Side-chain replacements in a minibinder against bacterial 2'-deoxynucleoside 5'-phosphate N-hydrolase 1

A binder must displace water from a protein surface and compensate any polar groups it buries. On bacterial 2'-deoxynucleoside 5'-phosphate N-hydrolase 1, this problem involved a mixed surface of aliphatic strand residues, loops bearing both charges, and a leucine-rich helix near the C terminus.

Target sequence: MKIYISHSNSFDYKNELYLPIRNSALNTQHSVFLPHETDTFINTKDIIKNSDLVIAEVSYPATGVGIELGWADSFGIPILCFYREGTKISGSLNVVTKVIVPYQNSEDLFTKIQSQLFTLNFL

Starting 88-residue minibinder: GLREAAARAIAAQLETMTPEERAVLKEQLGWAGRKFSSPRELAEAIVERLGAKSGSDEEFRQRFYSFMLYLQVLRRVLRRRAAERAAQ

The binder met this site mainly through helix 4, with a smaller contribution from helix 2. All structures and binding outcomes described here were computed, not measured. Each mutant was made from, and compared with, the parent sequence, meaning the best design up to that point.

(1) V77L, in helix 4, decreased predicted affinity. Valine had rested against target Asp52, and leucine kept that contact while also reaching target Met1. The added contact did not explain the loss, although the longer side chain may have fitted less comfortably. Val77 was retained.

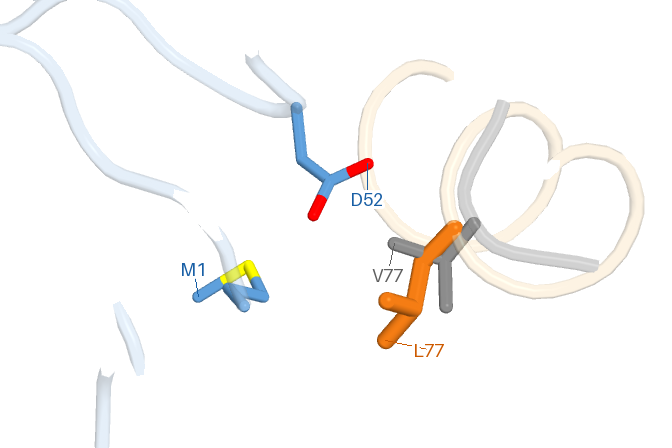
V77L beside target Met1 and Asp52, with the old side chain gray, the new one orange and target residues blue. The close-ups each come from a single predicted structure, whose polar contacts are dashed; the text follows the consensus of the predictions, so the two can differ.

(2) Q28K/Y65D/R80K scored below the parent sequence. In helix 2, Gln28 had lain against target Phe122, whereas lysine only grazed it and Asn121. In helix 4, Asp65 preserved tyrosine's contact with target Lys98. Lys80 kept the salt bridge to target Asp52, but exchanged contact with target Lys2 for a hydrogen bond to the backbone of target Asn50. This mutant alone could not apportion the loss.

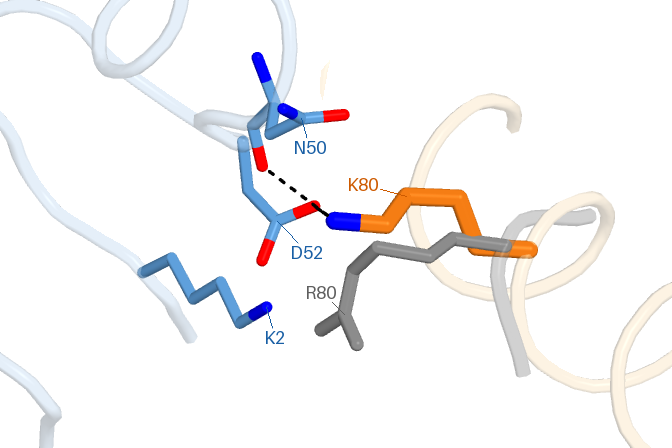
R80K with target Lys2, Asn50 and Asp52.

(3) R80K alone also gave a poorer predicted binder. Lysine again paired with target Asp52, bonded to the Asn50 backbone and left target Lys2. Avoiding that like charge might have seemed helpful, but arginine's broad guanidinium group probably offered better packing or salt-bridge geometry. Arg80 stayed.

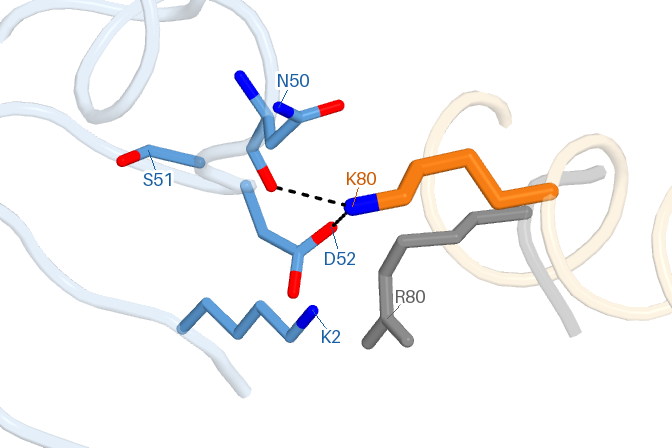
R80K with target Lys2, Asn50, Ser51 and Asp52.

(4) With L29I/L69M/R76K, the modelled interface deteriorated sharply. Leu69, in helix 4, had occupied a nonpolar patch formed by target Pro78, Leu80 and Val99, and methionine traded Pro78 for Ile79. Two turns along, Arg76 had hydrogen-bonded to the backbone of target Lys49 and Ser51 while touching Asp52 and Ile77. Lysine retained only the Asp52 contact. Ile29, in helix 2, merely brushed target Phe122. The lost bonds and shifted packing were both plausible causes.

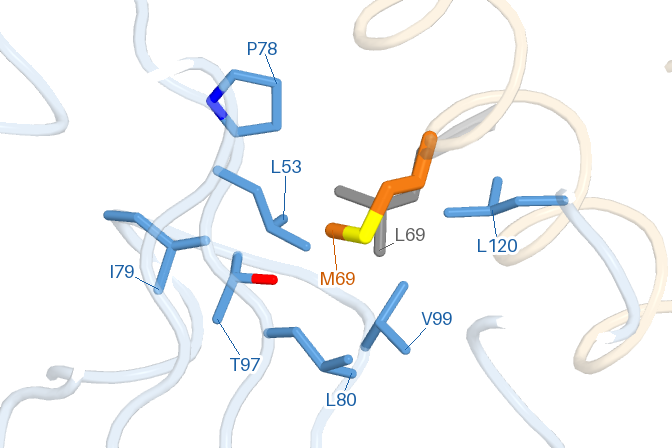
L69M among target residues including Pro78, Ile79, Leu80 and Val99.

(5) Q13L/Q28K/Q72R increased predicted affinity and became the parent sequence. Position 13, in helix 1, had no lasting target contact before or after. Lys28 exchanged glutamine's packing against target Phe122 for glancing contacts with Leu120, Phe122 and Leu123. In helix 4, Arg72 lay against target Pro78 as glutamine had, and the unchanged Val77 gained contact with target Met1. These small shifts offered no clear explanation, and no single replacement could be credited.

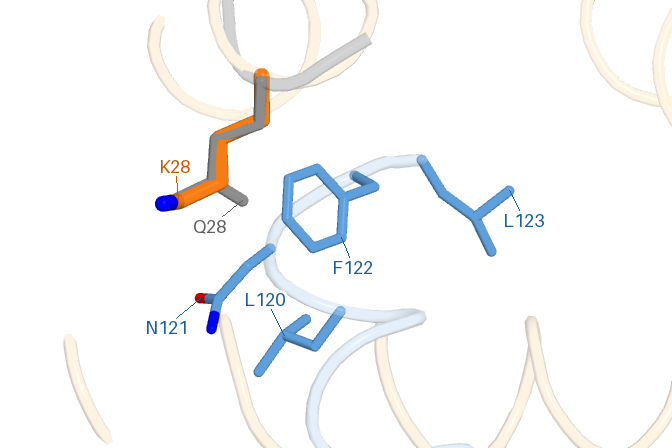
Q28K near target Leu120, Asn121, Phe122 and Leu123.

(6) Y65D left predicted affinity essentially unchanged and was not kept. Aspartate, like tyrosine, touched target Lys98, but no salt bridge appeared despite the opposite charges. This contact apparently did not require an aromatic ring.

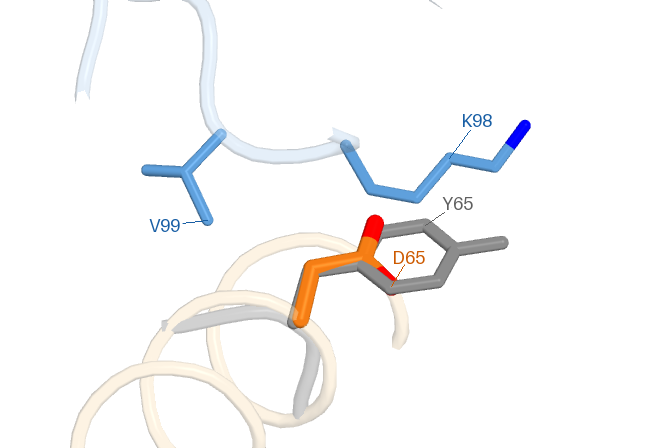
Y65D beside target Lys98 and Val99.

(7) L29F/L69I/R80M scored far below the parent sequence. Phe29 lost a faint contact with target Leu123, while Ile69 still covered target Pro78, Leu80 and Val99. Uncharged Met80 gave up the contact with target Lys2 and the salt bridge to Asp52, which it now scarcely reached. Binder Val73 and Val77 also parted from target Met1. The missing ion pair was a likely contributor, though it was not tested separately.

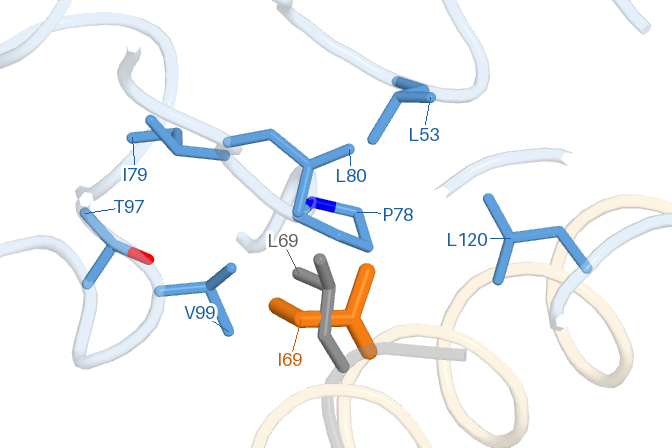
L69I among target residues including Pro78, Leu80 and Val99.

(8) R72I was expected to reduce affinity. Both side chains contacted target Pro78, so the contacts left the difference unexplained. A long, flexible side chain with a polar tip may have suited this loop better than a short, branched hydrocarbon. Arg72 remained.

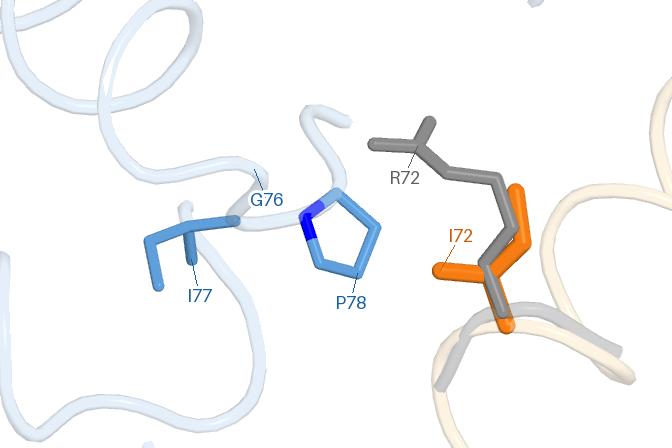
R72I beside target Gly76, Ile77 and Pro78.

(9) L69A produced a poorer predicted binder. Where leucine had nestled against target Pro78, Leu80 and Val99, alanine's methyl group hardly reached them. This single truncation suggested that burying the nonpolar patch helped hold the modelled complex together.

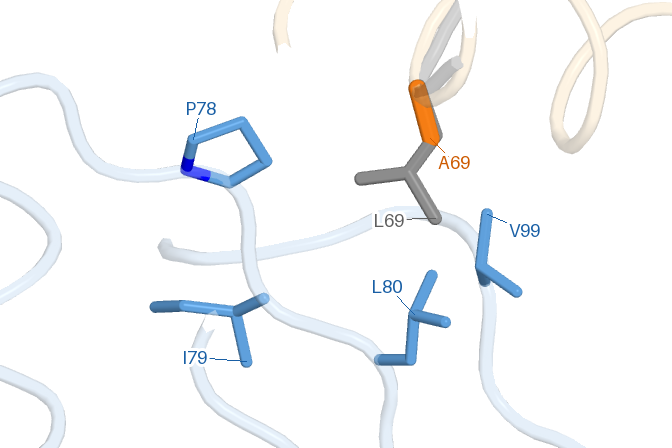
L69A with target Pro78, Ile79, Leu80 and Val99.

(10) For K28E/L69R/R80Q, predicted affinity decreased greatly. The binder could not be placed reliably, so only the former contacts could be interpreted. The replacements reversed a charge near target Leu120, Phe122 and Leu123, put a charge where Leu69 had covered the nonpolar patch, and removed the cationic partner of target Asp52. Any of these might have contributed.

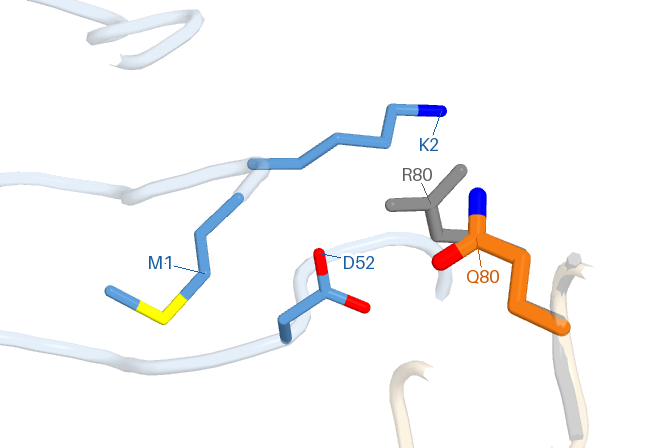
R80Q, laid onto the pose of the parent sequence, with target Met1, Lys2 and Asp52.

(11) Y65K/L69R/V73D was a far poorer predicted binder, again without a dependable bound structure. In the parent sequence, Tyr65 had touched target Lys98, Leu69 had covered its patch, and Val73, one turn along, had met target Met1, Leu53 and Pro78. Keeping that arrangement would probably have brought like charges together at Lys98 and stripped water from charged groups at a nonpolar surface.

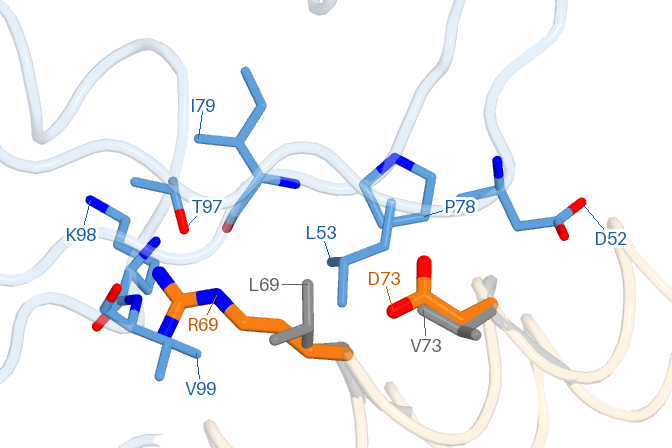
L69R/V73D, laid onto the pose of the parent sequence, with target residues including Leu53, Pro78 and Val99.

(12) L29R/Y65P/L69Q made the modelled interface deteriorate severely. Arg29 lost the light contact with target Leu123. Pro65 still touched target Lys98, but proline lacks a backbone NH and may have disturbed helix 4. Gln69 hydrogen-bonded to the backbone of target Ile79 and stayed against Leu80 and Val99, but left Pro78. Binder Val77 also lost target Met1. The new bond evidently did not offset the combined costs.

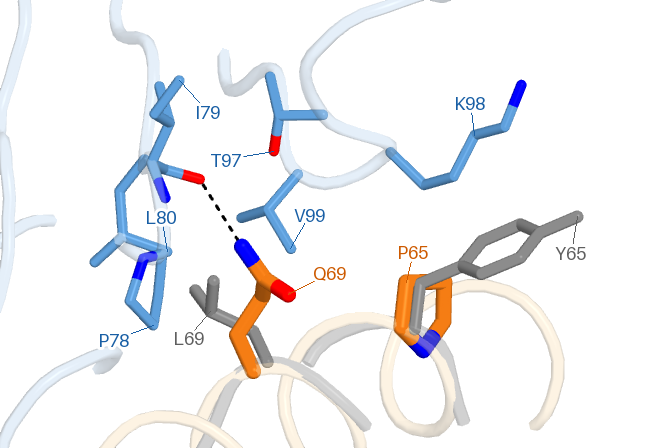
Y65P/L69Q with target residues including Pro78, Ile79, Lys98 and Val99.

(13) K53N, in helix 3, scored about level with the parent sequence and was not adopted. Lysine had only skimmed target Leu123, and asparagine made no persistent contact. Binder Val73 lost target Leu53, and binder Val77 lost target Met1, without evident cost. Binder position 53 appeared peripheral.

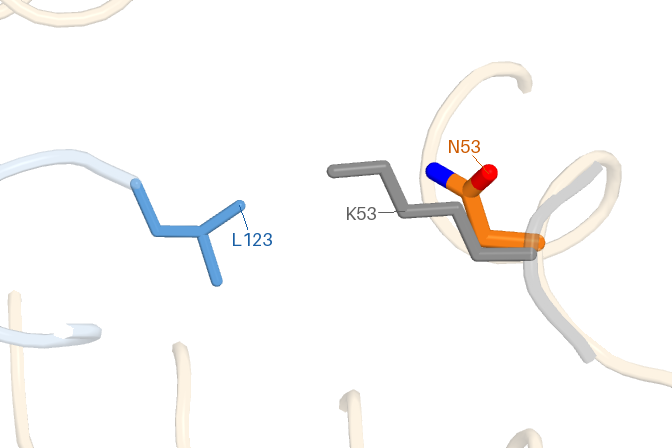
K53N near target Leu123.

(14) L69I alone made little difference to predicted affinity, and leucine was retained. Isoleucine held target Pro78 and Leu80 but not Val99, while binder Val73 and Val77 lost target Met1. An aliphatic side chain of equal size thus seemed sufficient. The large loss in mutant 7 therefore probably involved L29F, R80M or the combination of replacements.

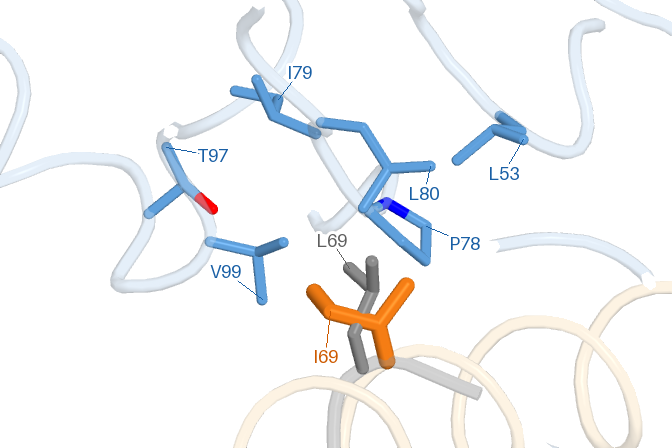
L69I with target residues including Pro78, Ile79, Leu80 and Val99.

(15) Y70M, in helix 4, was expected to enhance affinity and was carried into the parent sequence. Tyrosine had hydrogen-bonded to the backbone of target Gln116 and Leu117, lying against both and against Leu120. Methionine gave up those bonds and settled among target Leu117, Thr119 and Leu120. Binder Lys28 and Leu74 also gained packing against Leu120, and binder Leu69 reached target Ile79. The flexible thioether probably let the surfaces fit more closely, outweighing the lost polar interactions.

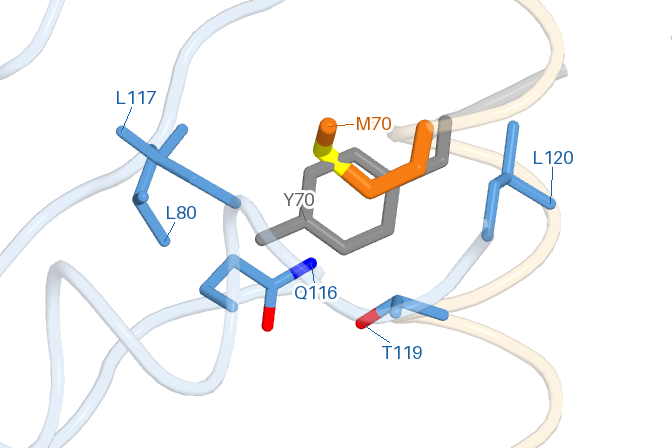
Y70M with target Leu80, Gln116, Leu117, Thr119 and Leu120.

(16) Y65E/L69Y/R72Y scored far below the new parent sequence, and no trustworthy complex emerged. The original side chains had contacted target Lys98, the nonpolar patch and Pro78, respectively. Aromatic rings at both 69 and 72 may have crowded Pro78. Glutamate seemed a less likely cause, since aspartate had been tolerated at position 65.

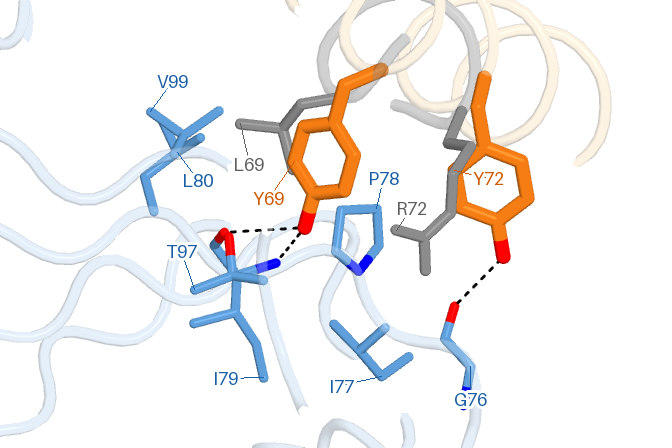
L69Y/R72Y, laid onto the pose of the parent sequence, with target residues including Pro78, Leu80 and Val99.

(17) With L25M/V73L/V77A, predicted affinity decreased steeply. Met25, in helix 2, lost a marginal contact with target Leu120. Leu73 kept valine's target partners, Met1, Leu53 and Pro78, whereas Ala77 no longer reached Asp52. Elsewhere, binder Lys28 shifted from target Leu120 to Phe122, and binder Leu69 and Met70 lost target Ile79 and Thr119, respectively. Adding bulk at one turn and removing it at the next may have unsettled helix 4, although the effects were not separated.

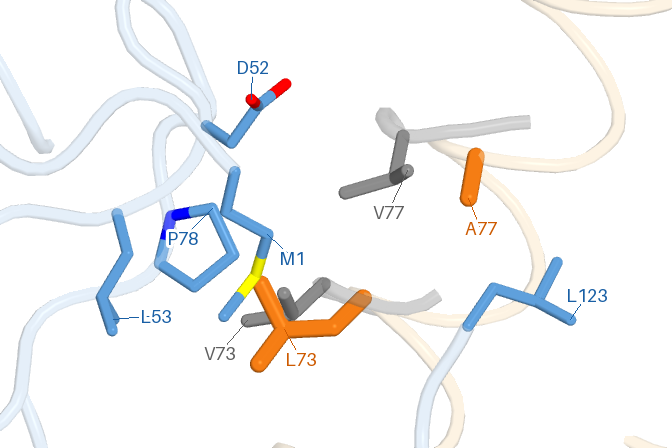
V73L/V77A with target residues including Met1, Asp52, Leu53 and Pro78.

(18) L29I gave a comparable predicted binder and was not kept. Leucine had only grazed target Leu120, whereas isoleucine sat against Leu120 and Leu123, yet the added contact brought no benefit. Although the parent sequence differed, this tolerance pointed toward L69M or R76K as the source of the loss in mutant 4.

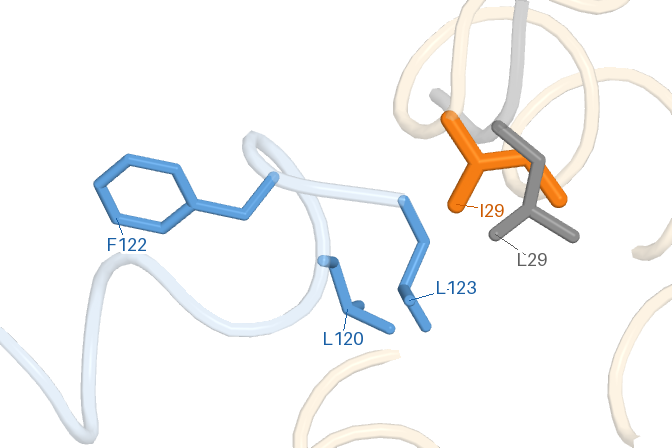
L29I near target Leu120, Phe122 and Leu123.

The best design was mutant 15, which carried Q13L/Q28K/Y70M/Q72R. It was a far better predicted binder than the starting design, and its interface was modelled with confidence.

Final sequence: GLREAAARAIAALLETMTPEERAVLKEKLGWAGRKFSSPRELAEAIVERLGAKSGSDEEFRQRFYSFMLMLRVLRRVLRRRAAERAAQ

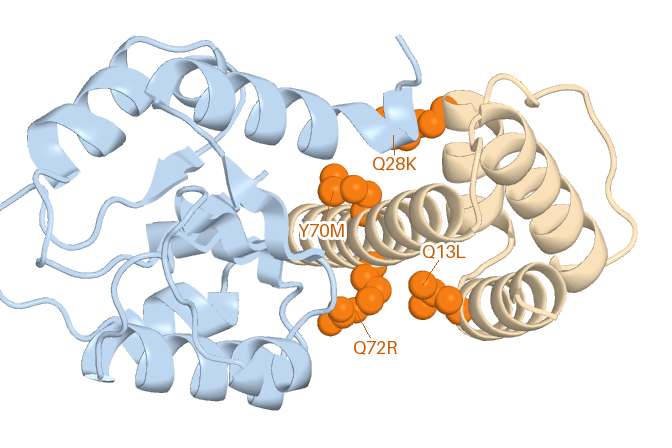
The final complex, with the target pale blue, the binder pale orange and side chains that differ from the start as orange spheres.

Against this target, the predictions favored a helix 4 with a closely fitted nonpolar face. This meant leucine or isoleucine at binder position 69, over target Pro78 and Leu80, and methionine rather than tyrosine at 70, meeting target Leu120 alongside binder Phe67 and Leu74. Valine remained the best-supported choice at 73 and 77. Polar contacts flanked this face: binder Ser66 bonded to target Gln116, binder Arg76 to the backbone of target Lys49 and Ser51, and binder Arg80 paired with target Asp52. Arginine was preferred to lysine at 80 and to isoleucine at 72, while positions 29, 53 and 65 each tolerated a replacement. The predictions disfavored shrinking Leu69 to alanine or enlarging Val77 to leucine. On the weaker evidence of combined replacements, they also argued against polar, charged or aromatic side chains at 69, a charge at 73, and the loss of Arg76.